Scientist: The target is a BrnT family toxin from Cyanophyceae: MARSRFYLDRLKSTSNVHFPIEMKYQWDNNKATGNLRKHGIDFADAVSIFKDDLAITIFDERFEEERYVTIGIDALGRVLVVVYTVRGDEIRLISARKATRKEQQQYQEG

The starting binder is a nanobody, numbered sequentially: QVQLQESGGGLVQAGGSLRLSCAASGSTAGLPVMGWYRQAPGKQREFVAISDDDDTNYAGSVKGRFTISRDNAKNTVYLQMNSLEPEDTAVYYCNVEGLLDEYWGQGTQVTVSA

This is the structural model for those sequences.
């Protein structure tokens, strides 16, 4: 378990999550600026992954404020890993980066 | 379950060089994103450099002077710091970023004297 997929071996739940068509996207501007500097990914571009019907969404129950991770392909053809919270019809992005090769394999095999 | 240990910090004169190392131990398979952050006295922790599969990225203030590299056989990431300035004085932290987890080292002090 701990040796095959380091990150996924620690998950307590995983599901494919479908959001209503009218989700609203938001983020902290300072976090978006920092994410662009660190990872080269603009949050405004990253939200397109939520239209990927094949995206894999993982729920992180370790936090009282629930966090979600979605691995999906964006409108530019990049496979991204996006961390966010959900409250009602609002998605608030926390971070976005390109998937590593191992994560891309998980996406393709999923 | 990953422990990170930084080393290589110390006191150096302006214009000098240091090489920091961060060794990962424990459940180290698949450590895809490793990086360096720093925190100067009275300031918030700031991004310095990141390395993943194919890419590196640097904070603007260190670009051209600092180089991140990895030895995957040793599960170790390095930060080569050249042309050091007093403004580079900080505690430098190793960071590993996973899908759901983030691991931090305890930090190593770098002090650059004028």
């Amino acid at each position: 378990m701990a040796r095959s997929r380091f990150y996924l071996d620690r998950l307590k739940s995983t599901s494919n999550v479908h959001f209503p068509i009218e989700m609203k996207y938001q983020w902290d501007n300072n976090k978006a600026t920092g994410n662009l500097r660190k990872h080269g990914i603009d949050f405004a571009d990253a939200v397109s992954i939520f239209k990927d019907d094949l995206a894999i969404t993982i729920f992180d129950e370790r936090f009282e404020e629930e966090r979600y991770v979605t691995i999906g392909i964006d409108a530019l053809g990049r496979v991204l890993v996006v961390v966010y919270t959900v409250r009602g019809d609002e998605i608030r992005l926390i971070s976005a980066r390109k998937a590593t090769r191992k994560e891309q394999q998980q996406y393709q095999e999923g | 379950q990953v422990q990170l240990q930084e080393s290589g910090g110390g006191l150096v004169q302006a214009g000098g060089s240091l090489r920091l190392s961060c060794a990962a131990s424990g459940s180290t398979a698949g450590l895809p994103v490793m990086g360096w952050y720093r925190q100067a006295p009275g300031k918030q922790r700031e991004f310095v450099a990141i390395s993943d599969d194919d890419d590196t990225n640097y904070a603007g203030s260190v670009k051209g002077r600092f180089t991140i590299s990895r030895d995957n056989a040793k599960n170790t990431v390095y930060l080569q710091m050249n042309s050091l300035e007093p403004e580079d004085t900080a505690v430098y932290y190793c960071n590993v970023e996973g899908l759901l987890d983030e691991y931090w080292g305890q930090g190593t002090q770098v002090t650059v004297s004028a």

What does the site look like?

Colleague: All structures and outcomes here are computed, and none is measured. The site includes the target's helical R37, K38 and H39, a strand surface bearing I58, V69, I71 and V81, a loop carrying R62, and the largely basic stretch from R97 to Q104.

Scientist: Binder N57 in CDR2 hydrogen-bonds to the backbone of target R37 and K38. E97 in CDR3 salt-bridges to that lysine and hydrogen-bonds to H39. Should N57Y with E97F be avoided?

Colleague: Yes, predicted binding drops, so the parent sequence, our best so far, stays. No reliable pose emerges. Replacing two polar partners with aromatic rings may be the cause, but their effects can't be separated.

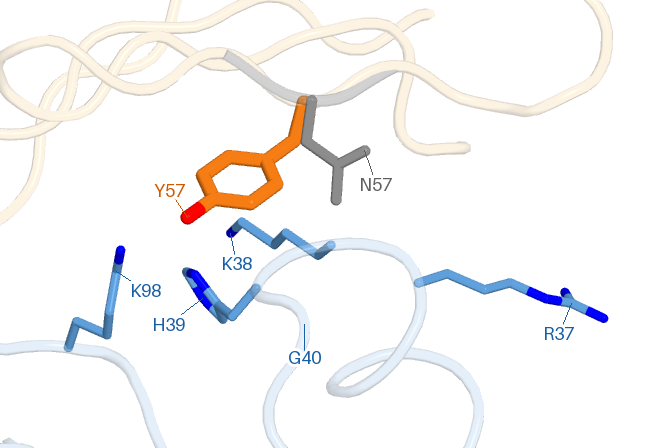
N57Y overlaid on the parent's pose near target R37, K38 and H39, with the old side chain gray, the new one orange and target residues blue. Throughout, dashed lines are the polar contacts of just the one model drawn; the text follows the consensus of the predictions, so the two can differ.

Scientist: Binder I50 in CDR2 rests against target K38. How does I50V alter the interaction?

Colleague: The predicted interaction is essentially unaltered, and the edit isn't adopted. Valine, one carbon shorter, still reaches K38, although binder N57 loses its bond to the target's R37 backbone.

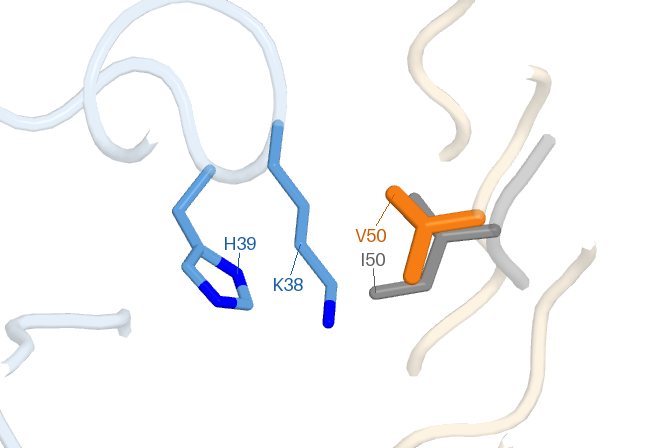
I50V beside target K38 and H39.

Scientist: Give me a call on N57E alone, replacing the amide that bonds to the target backbone: keep, cut, or indifferent?

Colleague: Cut; predicted binding worsens, and the binder has no dependable placement. Glutamate is longer and cannot donate a side-chain hydrogen bond, which probably makes it a poor substitute even beside basic residues.

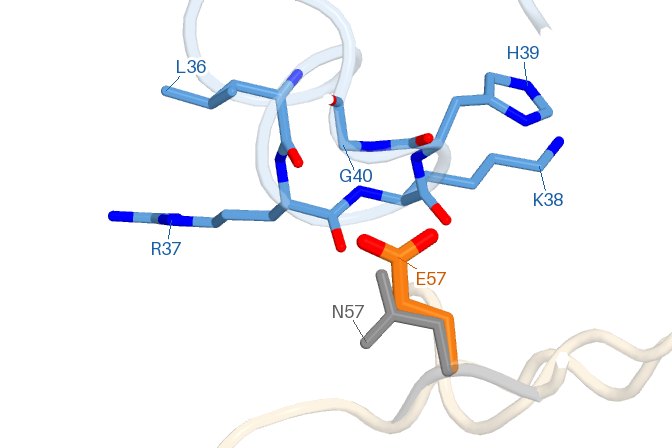
N57E overlaid on the parent's pose near target R37, K38 and H39.

Scientist: Binder L99 in CDR3 sits on target I58, V69, I71 and V81. Before I order L99M, does it hurt binding?

Colleague: No, it's predicted to be about neutral, so leucine stays. Methionine keeps target V69 and I71 but trades I58 and V81 for Y7 and E103, apparently an even exchange.

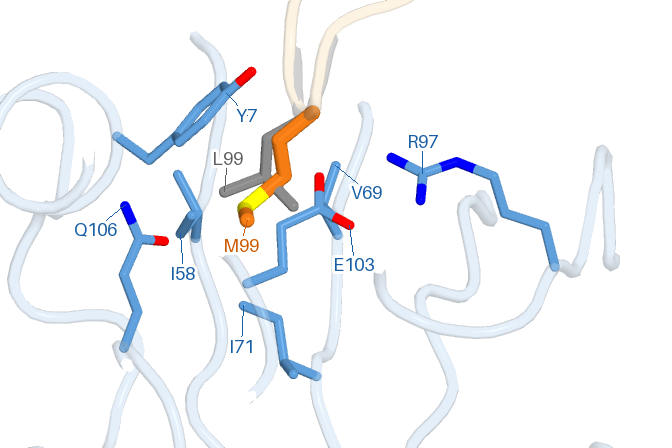
L99M among target Y7, I58, V69, I71 and E103.

Scientist: Binder G98 in CDR3 only grazes target R97. Would G98T compromise the hold?

Colleague: Unlikely; the modelled hold tightens, and T98 joins the parent sequence. Threonine merely brushes target R97 and E103, but binder E97 gains a salt bridge to R97. Replacing flexible glycine may steady the loop and position that neighbor.

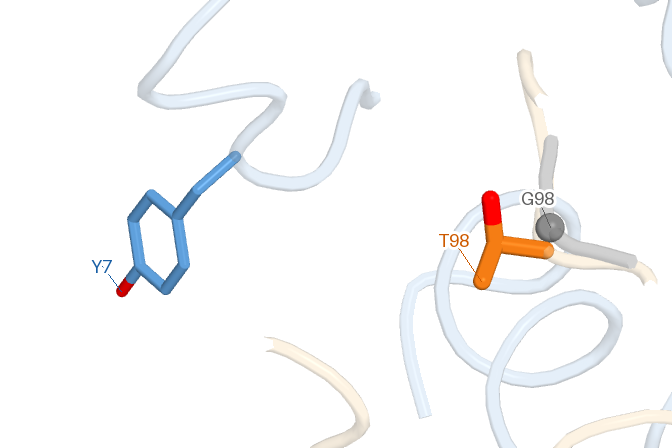
G98T with target Y7.

Scientist: Binder I50 still contacts target K38. Were this new parent to carry I50V, how would it fare?

Colleague: Likely on par, by the prediction, so isoleucine remains. Valine preserves the K38 contact, while binder L99 loses one with target E103, evidently at little cost.

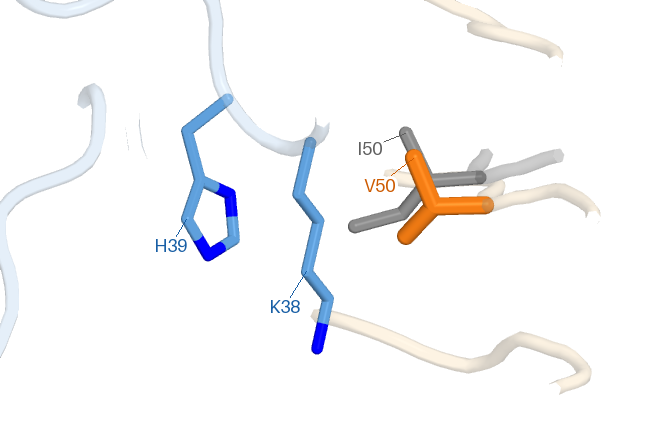
I50V in the T98 background, beside target K38 and H39.

Scientist: Binder P32 in CDR1 now has no consistent contact, and D54 in CDR2 salt-bridges to target R101. Should P32A with D54Y be avoided?

Colleague: No, the pair boosts predicted binding, and both are carried forward. Y54 lies against target K98, A99 and R101 and hydrogen-bonds to the A99 backbone, while A32 skims target R97, T100 and E103. The binder's A29 and D53 gain backbone hydrogen bonds to target K102 and R101, respectively, and its V33 moves from target R97 to H39. The broader contact may outweigh the lost salt bridge, though neither edit can take sole credit.

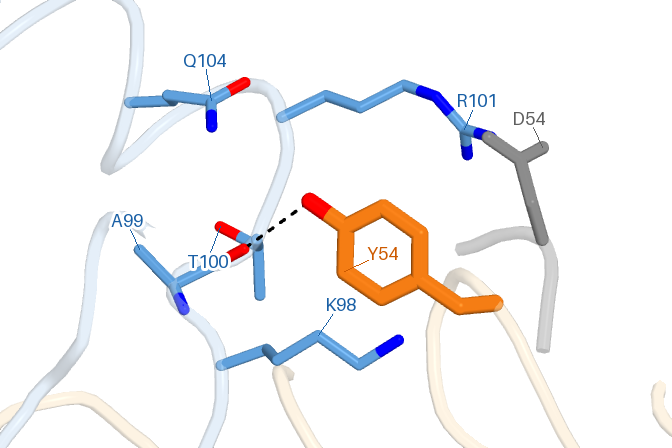
D54Y alongside target K98, A99, T100 and R101.

Scientist: Binder E97 now bridges target K38 and R97. How does E97L alter the interaction?

Colleague: The predicted interaction is greatly diminished, with no trustworthy pose, so glutamate stays. Leucine presumably leaves two positive charges without their shared partner.

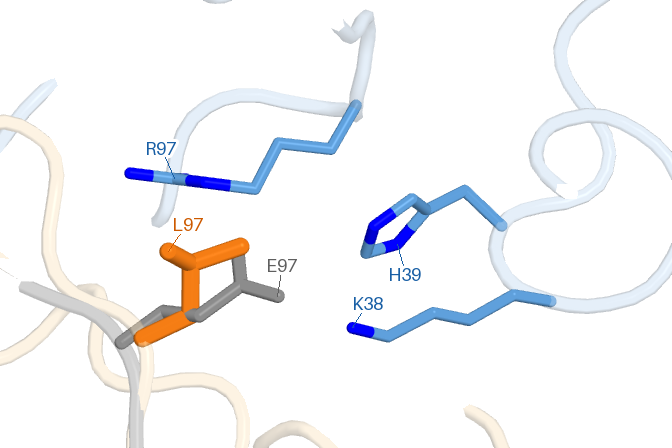
E97L overlaid on the parent's pose near target K38, H39 and R97.

Scientist: With A32 and Y54 in place, binder I50 still leans on target K38. What's your call on I50V here?

Colleague: Keep; predicted binding improves, and V50 enters the parent sequence. Valine touches the same lysine, so the contacts don't explain the gain. Its effect may depend on the surrounding edits.

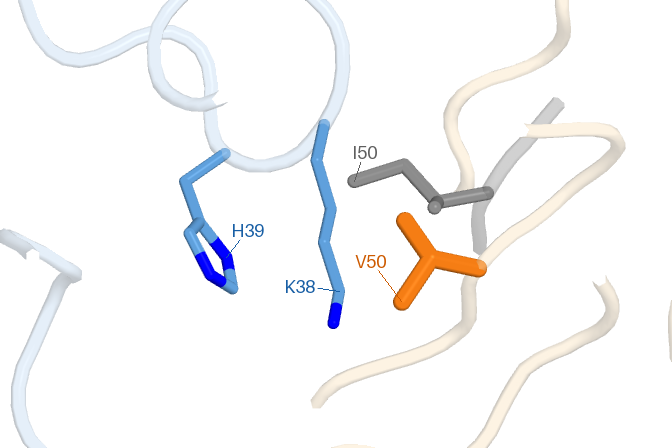
I50V in the A32 and Y54 background, beside target K38 and H39.

Scientist: Binder G30 in CDR1 has no stable contact, and D101 in CDR3 pairs with target R62. Before I order G30V with D101E, do they hurt?

Colleague: Yes, predicted binding suffers, and both are dropped. V30 reaches target K102 and E101 keeps the R62 salt bridge, but binder L99 loses target V69. Either edit might displace a loop enough to disturb that packing.

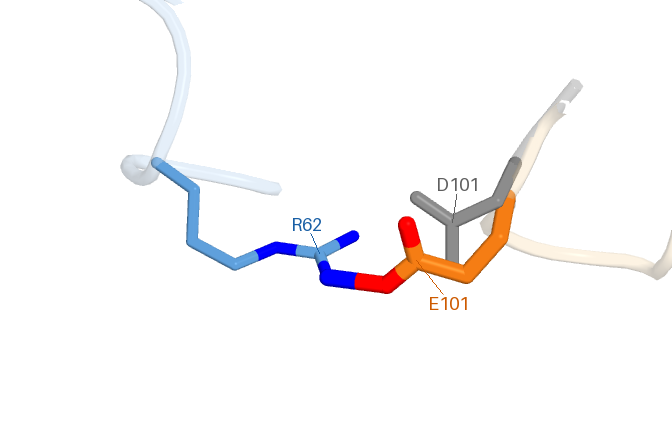
D101E beside target R62.

Scientist: Would V50W, replacing the small binder side chain against target K38, compromise the hold?

Colleague: Yes, severely in the model, so valine stays. Tryptophan contacts K38 and hydrogen-bonds to its backbone, and binder E102 gains a salt bridge to it. But the pose shifts: binder Y54 loses its packing against target K98 and A99, and binder L100 leaves target L11. The ring probably needs more room than this spot offers.

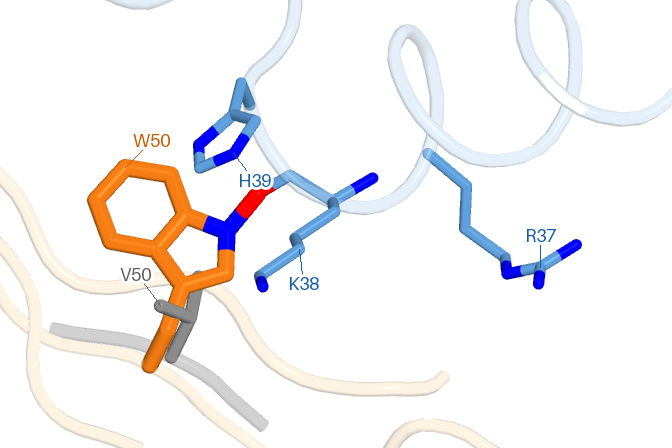
V50W beside target R37, K38 and H39.

Scientist: Binder E97 still pairs with target K38 and R97. Were the V50 parent to carry E97L, how would it fare?

Colleague: Far worse, by the prediction, and the parent is unchanged. The binder adopts a different pose, with the leucine against target L11. This again suggests that the salt bridges anchor its orientation.

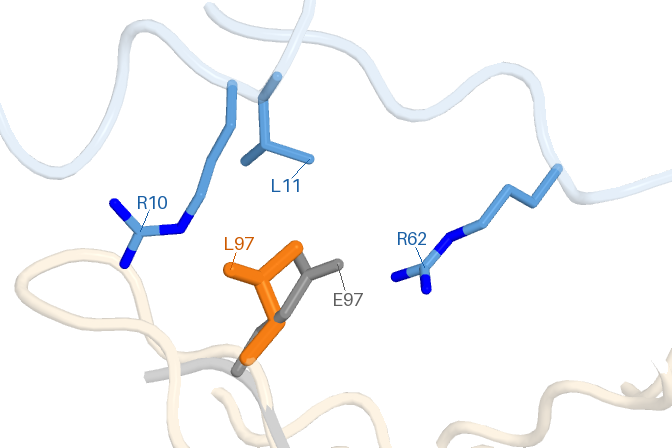
E97L with the old binder overlaid on the new pose, near target R10, L11 and R62.

Scientist: Binder T98 lightly touches target R97, and L99 covers target I58, V69, I71 and V81. Should T98V with L99I be avoided?

Colleague: Yes, predicted binding drops sharply, so neither is kept. V98 makes no lasting contact, and I99 retains only target V69, although binder L100 picks up target D60. Isoleucine's branching near the backbone may limit its reach, but losing threonine's hydroxyl could also matter.

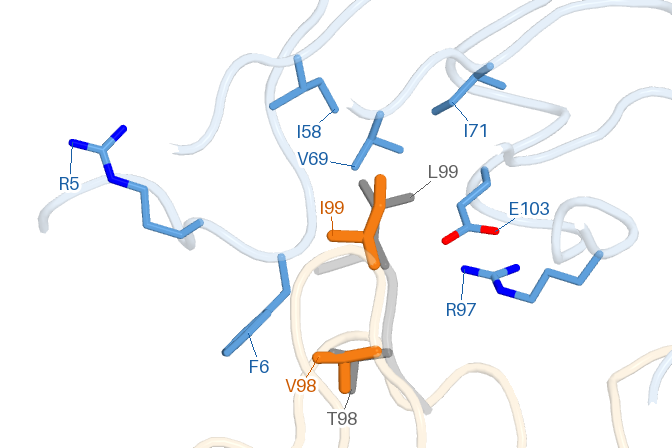
T98V and L99I near target I58, V69, I71 and R97.

Scientist: Binder N57 bonds to the target's K38 backbone, and E97 holds its two salt bridges. How do N57S and E97P together alter the interaction?

Colleague: It is predicted to weaken greatly, with no credible pose, and both are discarded. Serine may be too short, while proline removes the charge and constrains the backbone. Losing E97 could suffice, so this says little about serine alone.

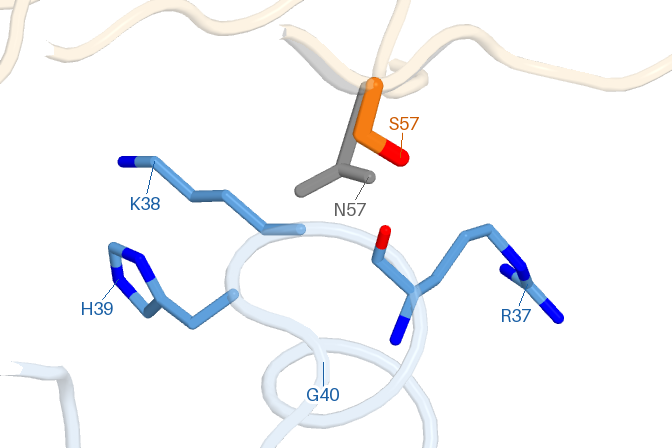
N57S overlaid on the parent's pose near target R37, K38 and H39.

Scientist: Binder L31 in CDR1 has no regular target contact. Keep, cut, or indifferent on L31I?

Colleague: Indifferent; predicted binding is flat, and leucine stays. Isoleucine finds no steady partner either, which probably explains the tolerance.

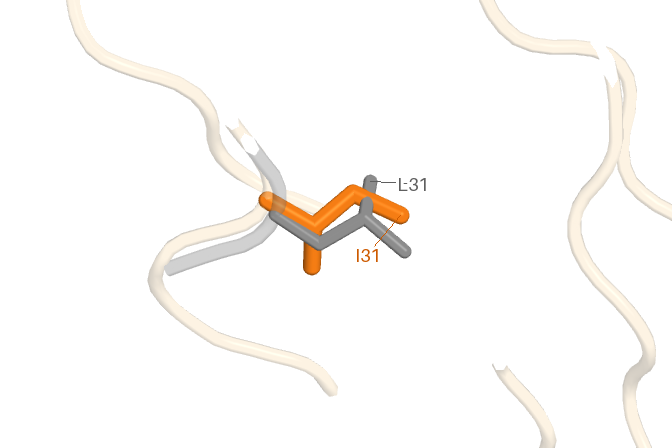
L31I, with no target residue close enough to be drawn.

Scientist: Before I order L99Q, does replacing the binder's leucine on target I58, V69, I71 and V81 hurt?

Colleague: No, it's essentially neutral in the prediction, and isn't adopted. Glutamine gives up that packing and hydrogen-bonds to target E103 and Q106, while binder L100 loses target L11. Like methionine, it seems long and flexible enough to find compensating partners.

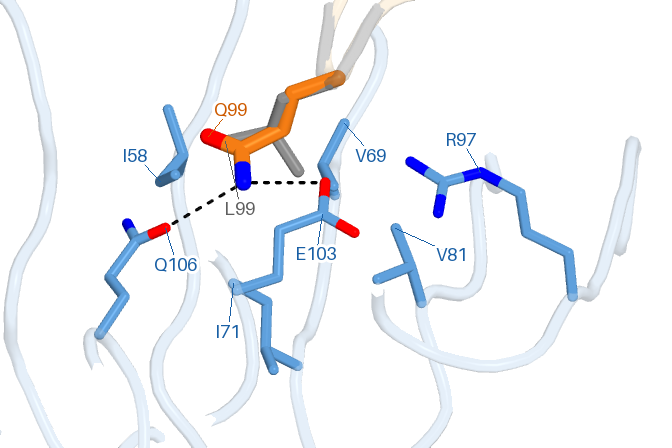
L99Q among target I58, V69, I71, E103 and Q106.

Scientist: Which design is best overall?

Colleague: The one carrying P32A, I50V, D54Y and G98T. It has a confidently modelled interface and is predicted to bind far better than the start: QVQLQESGGGLVQAGGSLRLSCAASGSTAGLAVMGWYRQAPGKQREFVAVSDDYDTNYAGSVKGRFTISRDNAKNTVYLQMNSLEPEDTAVYYCNVETLLDEYWGQGTQVTVSA

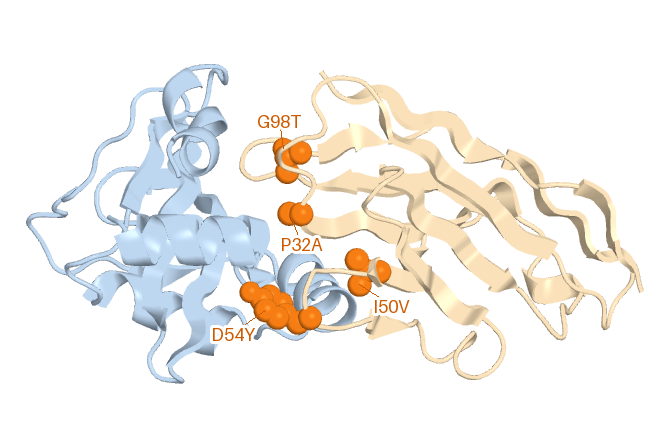
The final complex, with the target pale blue, the binder pale orange and side chains that differ from the start as orange spheres.

Scientist: So what does this target want from a binder?

Colleague: The predictions favor surrounding target K38. Binder Y37, F47 and V50 pack against it, Y37 and N95 hydrogen-bond to it, N57 binds its backbone, and E97 bridges it and target R97. They favor threonine over glycine at binder position 98, and tyrosine at 54, tested only with A32, lying beside D53 along the target's K98 to R101 stretch.

Binder D55 and D101 supply acidic partners for target K98 and R62, respectively. Binder L99 and L100 cover the hydrophobic strand surface, though position 99 also tolerates methionine or glutamine.

The predictions argue against removing the binder's acid at 97, putting glutamate at 57 or crowding position 50 with tryptophan. They also disfavor G30V with D101E and T98V with L99I, though only as pairs.